The target is the PknH-like extracellular domain-containing protein from Corynebacterium falsenii.

Target sequence: MNKDSNLNEAILTPEDGPQGAEYFNVGATFNERQGAHPEDAQMFTQMASDTTFNPPECAGLYLSGADLIAMVARDPQKVSAVQYSVGGAGDNAAEPANPEDPAAQAEGDAAVEQPGTDTGADGATYSVVLSGSDSSPKVPQDIGACKTFTREYTQMSGARVMNFSTTPWDAGIDGADEHVAAEEKLDNVTVGGQDSDMPGIGETNYLIAGTVNGVYFQVVSLGKTASKDVVKELAQKQVDRLRG

Starting nanobody (VHH), numbered sequentially along the chain: DVQLVESGGGLVQPGGSLRLSCAASGRTFNLFIFGWFRQAPGKAREFVVAIDQFGRTKDAVSLEGRFTISRDNAKNTVYLQINSLRPEDTAVYYCASTFGLGGDGAYPEKFYFYWGQGTLVTVSS

Folding the sequences together gives this model.
Amino acid sequence: MNKDSNLNEAILTPEDGPQGAEYFNVGATFNERQGAHPEDAQMFTQMASDTTFNPPECAGLYLSGADLIAMVARDPQKVSAVQYSVGGAGDNAAEPANPEDPAAQAEGDAAVEQPGTDTGADGATYSVVLSGSDSSPKVPQDIGACKTFTREYTQMSGARVMNFSTTPWDAGIDGADEHVAAEEKLDNVTVGGQDSDMPGIGETNYLIAGTVNGVYFQVVSLGKTASKDVVKELAQKQVDRLRG
Amino acid sequence: DVQLVESGGGLVQPGGSLRLSCAASGRTFNLFIFGWFRQAPGKAREFVVAIDQFGRTKDAVSLEGRFTISRDNAKNTVYLQINSLRPEDTAVYYCASTFGLGGDGAYPEKFYFYWGQGTLVTVSS
């Protein structure tokens, strides 16, 4: 498989994921929606151009949901993405206020007592992205240059700046033309110069990004129970499929 | 396909409370984030509150914490609890969903793939 291939045929499938994971094809779903609203392509292109990384070579180390949607929108035939979810929303989110149910109260008391401030994300989400697009992020040649980096996006309320730190690790992916692996932590966020209490601050995400035959790939985890081993397994499966 | 059906709207008095429900179809519920939006007569639709796939929430600062979102993955249902209702809360309330990724907070409305038909909340004056 190469950058001219139909990457929707190469992307991992439900059976490739962790046992019991729920699966969602982000690219296919957005492509269906985008076909109904082609005027949105200009907006997505503008949003991508409003985002900057410092150092700029670290752009391949973070993709938000908005970044992924922008990539799919600009090049829907050359970008494919799927997600696996293991676990779920915290037990307090699954336990609506029901004072008549003593069993629910007995099993989930601590979760019910702290609504909205500490949800204790118990699950993990794993995203797999393939891109043959000319606008694909580049794999950093020296991940040490990205020990810290920022992502800035300007909103009407002012600049939103995300500050990251990374620790490289050796994923040992066989068959990639190049790859990097990082433990990434969102250290803090500011909006208009003011500290922001955003979800995910202080959490570690595991990322592998690389290329195979001109195809950019990324596997990244979200959530407190995320597994480095799962990220490695998905990356290896995806590389193997690209090699064929 | 995901289908979203809101319920629980109606006429309420100022200072009252109301709980809206959003029933979602399909096993992909656990993967999605959900948001509530509202559209007052003659105004643009605006963000109210969102909940991610891990149960973490983000609300519009201007709403002063009066709006609480929750989700019940076992029932494929999202709730909006509205307290201390004011006449300016009169609007059609929409449940929306999209896939979950990073913790950017609320997404712009165009990133939500699935929308309910809305439920009307009227706060009497």
């Amino acid at each position: 498989m190469n950058k001219d291939s139909n990457l929707n045929e190469a992307i991992l499938t439900p059976e490739d994921g962790p046992q019991g994971a729920e699966y969602f094809n982000v690219g296919a779903t957005f492509n269906e929606r985008q076909g109904a609203h082609p005027e949105d392509a200009q907006m997505f292109t503008q949003m991508a151009s409003d985002t900057t990384f410092n150092p700029p070579e670290c752009a391949g180390l973070y993709l938000s949901g908005a970044d992924l949607i922008a990539m799919v929108a600009r090049d829907p035939q050359k970008v494919s993405a799927v997600q696996y979810s293991v676990g779920g929303a915290g037990d307090n989110a699954a336990e609506p206020a029901n004072p008549e149910d003593p069993a629910a109260q007995a099993e989930g008391d601590a979760a019910v007592e702290q609504p909205g401030t500490d949800t204790g994300a118990d699950g993990a989400t794993y995203s797999v992205v393939l891109s043959g697009s000319d606008s694909s992020p580049k794999v950093p040649q020296d991940i040490g240059a990205c020990k810290t980096f920022t992502r800035e996006y300007t909103q009407m309320s002012g600049a939103r700046v995300m500050n990251f730190s990374t620790t490289p690790w050796d994923a040992g992916i066989d068959g990639a033309d190049e790859h990097v692996a990082a433990e990434e932590k969102l250290d803090n966020v500011t909006v208009g110069g003011q500290d922001s209490d955003m979800p995910g601050i202080g959490e570690t995400n595991y990322l592998i990004a690389g290329t195979v035959n001109g195809v950019y790939f990324q596997v990244v985890s979200l959530g407190k129970t995320a597994s480095k081993d799962v990220v490695k397994e998905l990356a290896q499966k995806q590389v193997d499929r690209l090699r064929g | 396909d995901v289908q979203l059906v809101e319920s629980g709207g109606g006429l309420v008095q100022p200072g009252g409370s109301l709980r809206l429900s959003c029933a979602a179809s399909g096993r992909t519920f656990n993967l999605f984030i959900f948001g509530w939006f509202r559209q007052a007569p003659g105004k643009a639709r605006e963000f109210v509150v969102a909940i991610d796939q891990f149960g973490r929430t983000k609300d519009a600062v201007s709403l002063e914490g009066r709006f609480t979102i929750s989700r019940d993955n076992a029932k494929n249902t999202v709730y909006l609890q509205i307290n201390s209702l004011r006449p300016e809360d009169t609007a059609v309330y929409y449940c929306a969903s999209t896939f979950g990724l990073g913790g950017d907070g609320a997404y712009p409305e165009k990133f939500y793939f699935y929308w309910g038909q809305g439920t009307l909340v009227t706060v009497s004056s």

All structures and binding outcomes described here are computed predictions, not measurements.

Leu101Trp + Phe113Leu, both in CDR3, is predicted to improve binding. Leu101 lies against the target's Ser64, Gly65, Leu68 and Gln83. The larger indole keeps these neighbours, reaches target Val26, Ala81, Ser127 and Val129, and hydrogen-bonds to the backbone of target Leu63, apparently filling a space that leucine leaves partly empty. Leu113 keeps target Phe30 and trades Ile69 for Arg33 as the binder resettles. The separate contributions are unclear, and the pair becomes the reference.

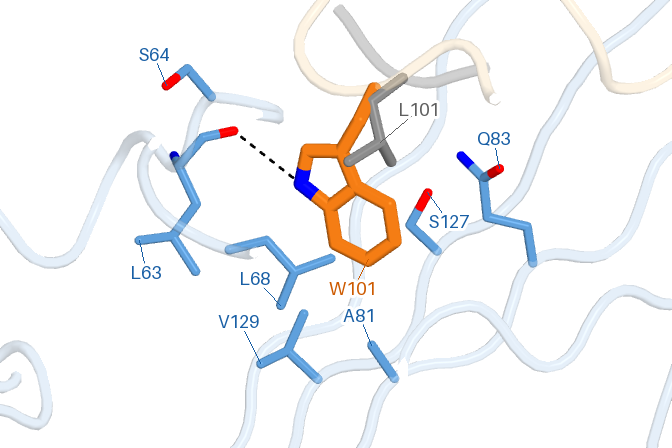
Leu101Trp, with the old side chain gray, the new one orange and target residues blue, including Leu63, Leu68, Ala81 and Val129. Only one of the repeated predictions is pictured each time, with dashes for its possible hydrogen bonds; some don't hold up in repeat predictions, and the text doesn't count them.

Trp101Leu, a reversion that leaves Leu113 in place, is inferior by the score. The binder moves, and leucine touches only target Ser64, Gly65 and Leu68, losing the backbone hydrogen bond and the reach to the target's strands. This isolates a benefit of tryptophan, probably its ability to span helix and strands. Trp101 stays.

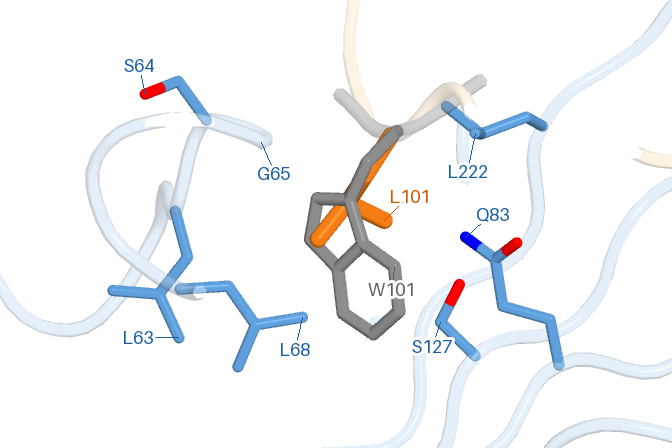
Trp101Leu among target Leu63, Ser64, Gly65, Leu68, Gln83 and Ser127.

Asn30Arg + Leu31Gln, in CDR1, leaves predicted binding about unchanged. Arg30 still touches target Glu22 but gives up asparagine's hydrogen bonds there, forming a salt bridge with target Asp91 instead. Gln31 retains target Phe24 and Ser85 while losing leucine's contacts with Glu22, Tyr23 and Gln83. Gains and losses may cancel, and the reference stands.

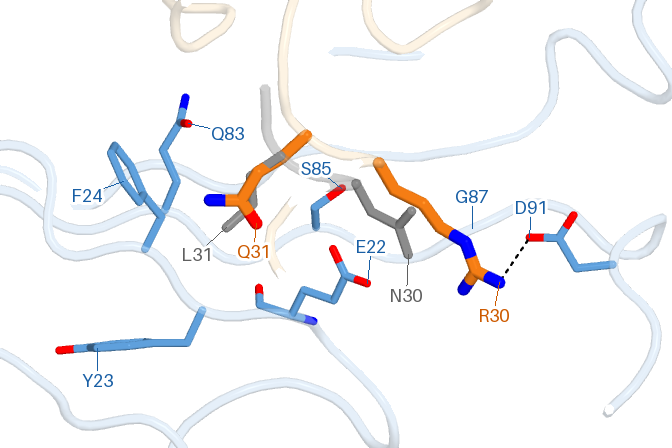
Asn30Arg + Leu31Gln near target Glu22, Tyr23, Phe24, Ser85 and Asp91.

Leu31Gln + Phe54Val is expected to reduce affinity. Gln31 hydrogen-bonds to the backbone of target Glu22 but loses Tyr23. In CDR2, Val54 meets the same target residues as phenylalanine: Gly123, Ala124, Leu222 and Gly223. Both mutations remove nonpolar surface, and the binder also changes position, so neither can be singled out. Both are dropped.

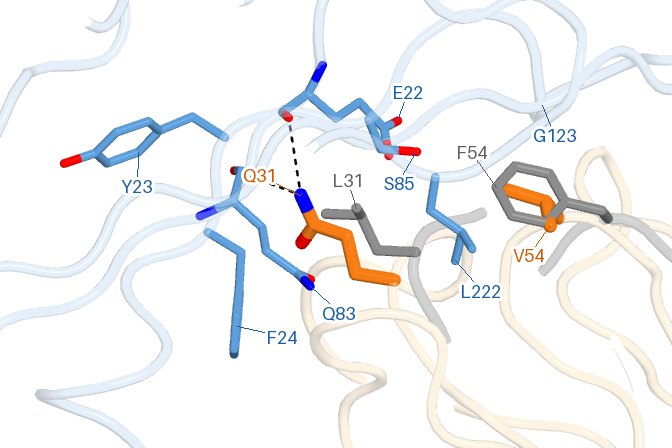
Leu31Gln + Phe54Val with target Glu22, Phe24, Gln83, Gly123 and Leu222.

Phe54Val alone is predicted to impair binding. Its target neighbours are again the same, so their identity does not explain the result. A small branched side chain plausibly covers this glycine-rich patch less fully than a flat ring. The binder also shifts, with mixed effects elsewhere, including separation of its Phe111 from target Ile69. The reference keeps Phe54.

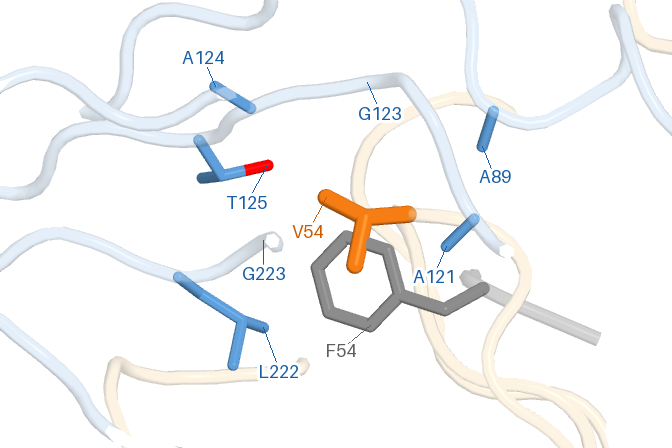
Phe54Val beside target Gly123, Ala124, Thr125, Leu222 and Gly223.

Asn30Arg on its own is superior by the score. Arg30 preserves the backbone hydrogen bond to target Glu22, touches Gly87 and forms a salt bridge with Asp118. The binder's Gly55 also gains a backbone hydrogen bond with target Thr119, and its Leu31 reaches target Thr125. A long, positive side chain seems to suit these acidic surroundings, which suggests that Gln31 offset its benefit in the earlier pair. Arg30 joins the reference.

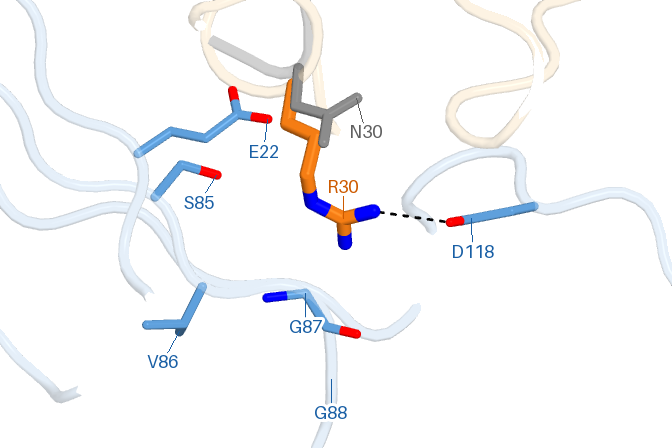
Asn30Arg with target Glu22, Gly87 and Asp118.

With Phe99Asn, in CDR3, affinity is expected to fall. The phenyl ring sits among target Phe24, Val26, Phe30 and Leu68, whereas asparagine reaches only Phe24 and Val26. A short polar amide is probably a poor match for this hydrophobic cluster. Phe99 is retained.

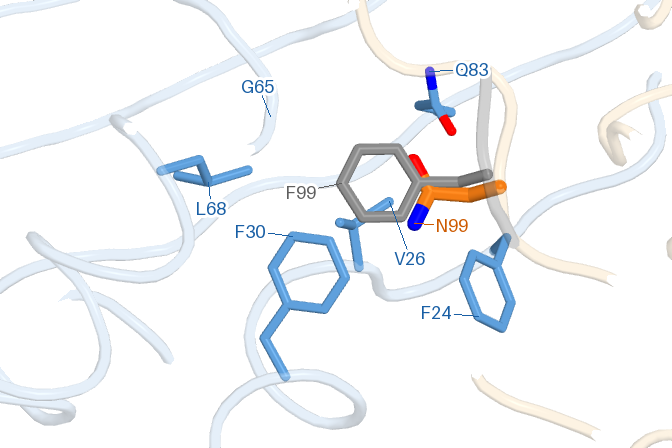
Phe99Asn facing target Phe24, Val26, Phe30 and Leu68.

The variant Leu31Ser + Trp101Leu is inferior to the reference by the score. Ser31 makes just a backbone hydrogen bond to target Glu22, giving up leucine's broad contact around Phe24 and Gln83. Leu101 holds only target Gly65 and Leu68, and the displaced binder loses the salt bridge from Arg30 to target Asp118. Lost packing at both positions may contribute, and neither mutation is kept.

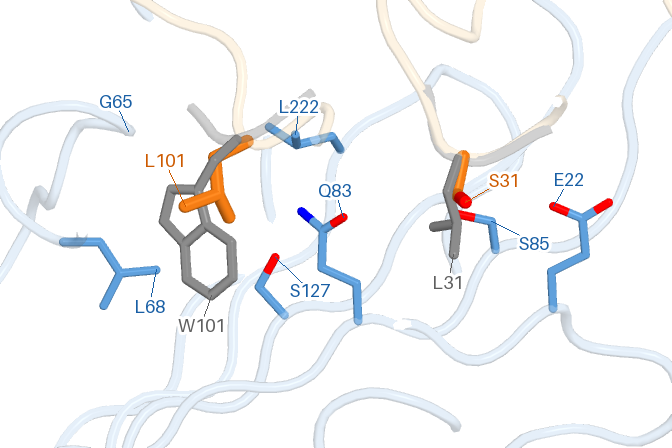
Leu31Ser + Trp101Leu with target Glu22, Gly65, Leu68, Gln83 and Ser85.

Phe54Trp + Leu113Phe is predicted to impair binding severely. Trp54 retains target Leu222 but leaves Gly123, Ala124, Thr125 and Gly223, while Phe113 keeps target Phe30 and adds Arg33. The binder moves, breaking its links to target Asp118 and Thr119. The indole may be too bulky for the patch that Phe54 occupies, although this variant does not isolate it. The reference is unchanged.

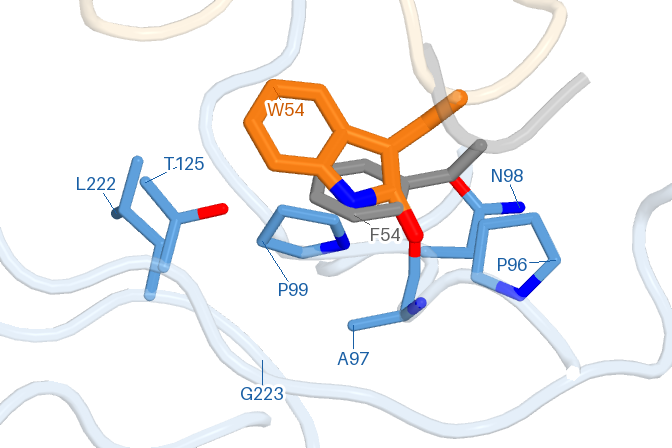
Phe54Trp near target Pro96, Thr125, Leu222 and Gly223.

For Trp101Leu + Phe111Trp, the expected reduction in affinity is large. Leu101 contacts only target Gly65, with which it shares a backbone hydrogen bond. Trp111, also in CDR3, keeps target Phe44 and Ile69 but exchanges Phe30 and Gly65 for Met47 and Ala66, and the repositioned binder again lets go of target Asp118. Extra bulk at 111 evidently does not make up for its removal at 101. Both mutations are set aside.

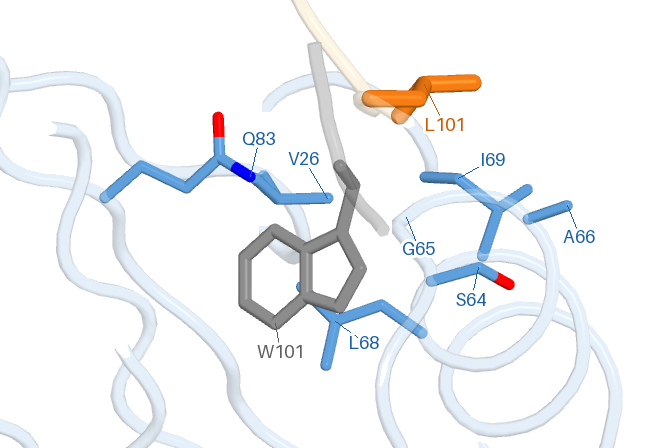
Trp101Leu beside target Val26, Gly65, Leu68 and Gln83.

Thr28Asn + Phe111Asp is expected to enhance affinity. In CDR1, Asn28 keeps threonine's contact with target Phe24 and adds a hydrogen bond to Thr29. Asp111 touches only target Met47, giving up phenylalanine's contacts with Phe30, Phe44, Gly65 and Ile69. In the altered binding geometry, however, the binder's Leu113 covers target Phe30, Phe44 and Ile69, which may explain why the ring can be spared. Binder Asp1 gains a hydrogen bond to target His37, and Arg30 now pairs with target Glu22 in place of Asp118. Neither mutation can take sole credit, and both enter the reference.

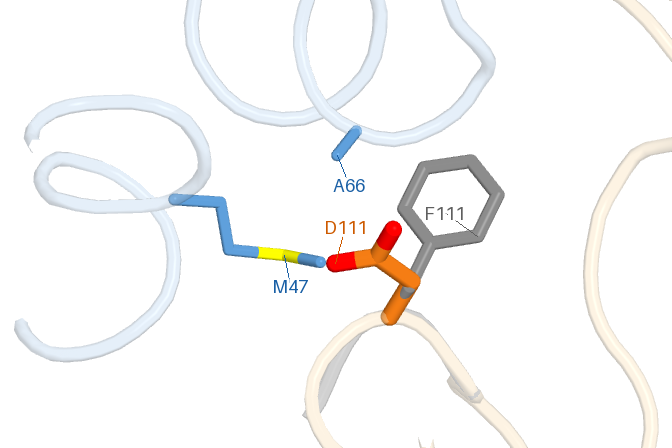
Phe111Asp near target Met47 and Ala66, with the old binder laid onto the new pose.

By the score, Trp101Leu + Leu113Phe is far inferior. Leu101 contacts target Ser64, Gly65, Leu68 and Gln83 but lacks tryptophan's reach to Val26, Leu63, Ala81, Val82 and Ser127. Phe113 loses target Phe30 and the backbone hydrogen bond to Arg33. As the binder reorients, its hydrogen bonds to target His37 and Thr29 also disappear. The result fits the earlier cost of leucine at 101, though the share due to Phe113 is unknown. Trp101 and Leu113 remain.

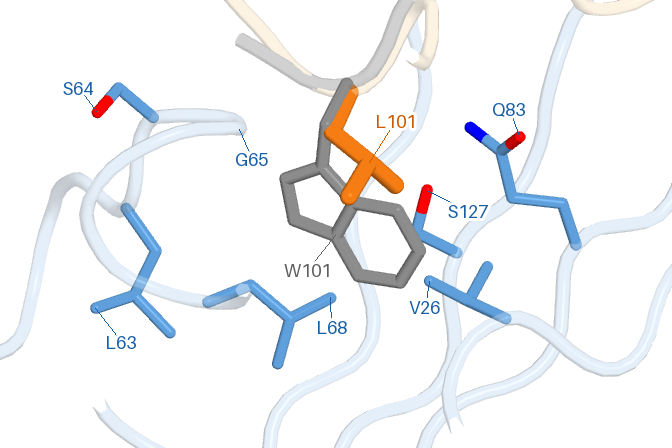
Trp101Leu surrounded by target Val26, Leu63, Ser64, Leu68, Gln83 and Ser127.

Phe99Ser + Gly102Arg is expected to reduce affinity sharply. Ser99 keeps target Phe30 and hydrogen-bonds to Gln83, but loses Val26, Thr29 and Ile69. Where Gly102 makes a backbone hydrogen bond to target Tyr62, arginine lies against Tyr62, Val220 and Leu222, bonds to the backbones of Leu61 and Gly65, and forms a salt bridge with Glu184. These additions come with a displaced binder and loss of the bridge from its Arg30 to target Glu22. Lost hydrophobic packing, a loop that needs glycine, or both could be responsible. Neither mutation is carried forward.

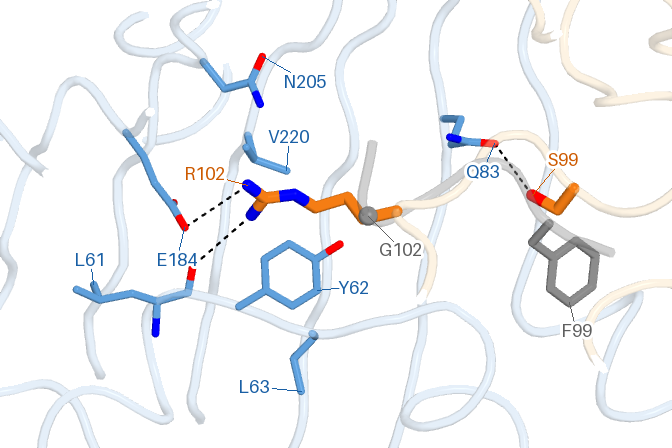
Phe99Ser + Gly102Arg with target Leu61, Tyr62, Gln83, Glu184 and Val220.

Phe99Leu is predicted to impair binding greatly. Leucine keeps target Val26 and picks up Phe24, but no longer reaches Thr29, Phe30 or Ile69. Binder Leu31 also loses target Val26. Taken with the asparagine result, this suggests that position 99 needs the size and shape of the ring as well as its hydrophobicity. Phe99 stays.

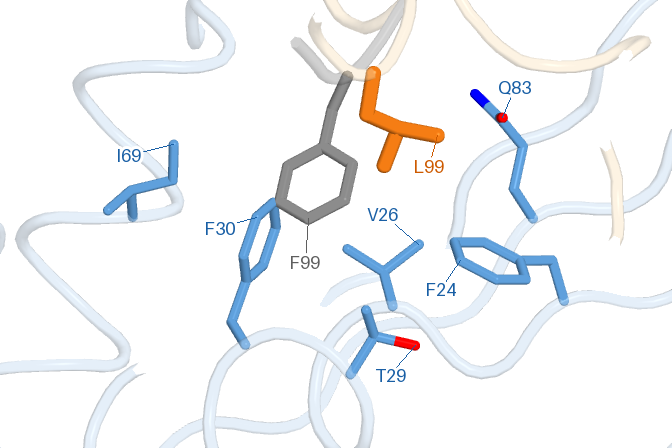
Phe99Leu among target Phe24, Val26, Thr29, Phe30 and Ile69.

The best design overall carries Thr28Asn + Asn30Arg + Leu101Trp + Phe111Asp + Phe113Leu. It is far superior to the start by the score, and its interface is predicted with confidence.

Final sequence: DVQLVESGGGLVQPGGSLRLSCAASGRNFRLFIFGWFRQAPGKAREFVVAIDQFGRTKDAVSLEGRFTISRDNAKNTVYLQINSLRPEDTAVYYCASTFGWGGDGAYPEKDYLYWGQGTLVTVSS

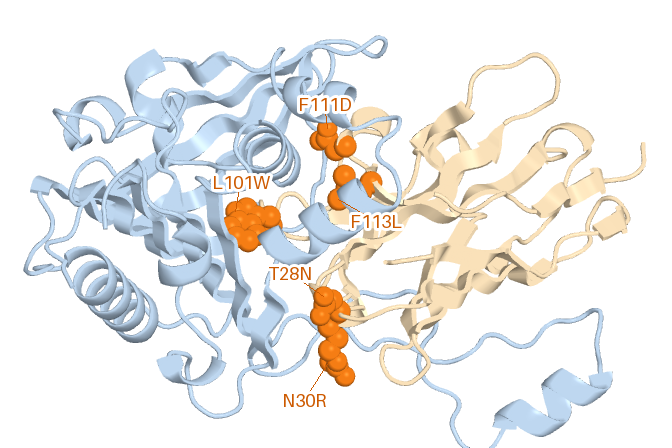
The whole final complex, with the target pale blue, the binder pale orange and side chains that differ from the start as orange spheres.

Against this target, the predictions favor a binder built around three aromatic side chains. Trp101 spans from target Leu68 to the strand residues Ala81 and Ser127, Phe99 fills the hydrophobic cluster around target Val26 and Phe30, and Phe54 covers the patch at target Gly123 and Leu222. Around them, the predictions favor a positive Arg30 near the target's acidic residues and probably a nonpolar Leu31 against target Phe24. A hydrogen-bonding Asn28, a small charged Asp111 and an aliphatic Leu113 are supported only as parts of paired mutations.

The predictions argue against smaller side chains at binder positions 54, 99 and 101, even hydrophobic ones. Trp54, Arg102, Trp111 and a return to Phe113 are also suspect, though each is tested only alongside another mutation. Added polar contacts appear to help only while the three aromatic side chains keep their packing.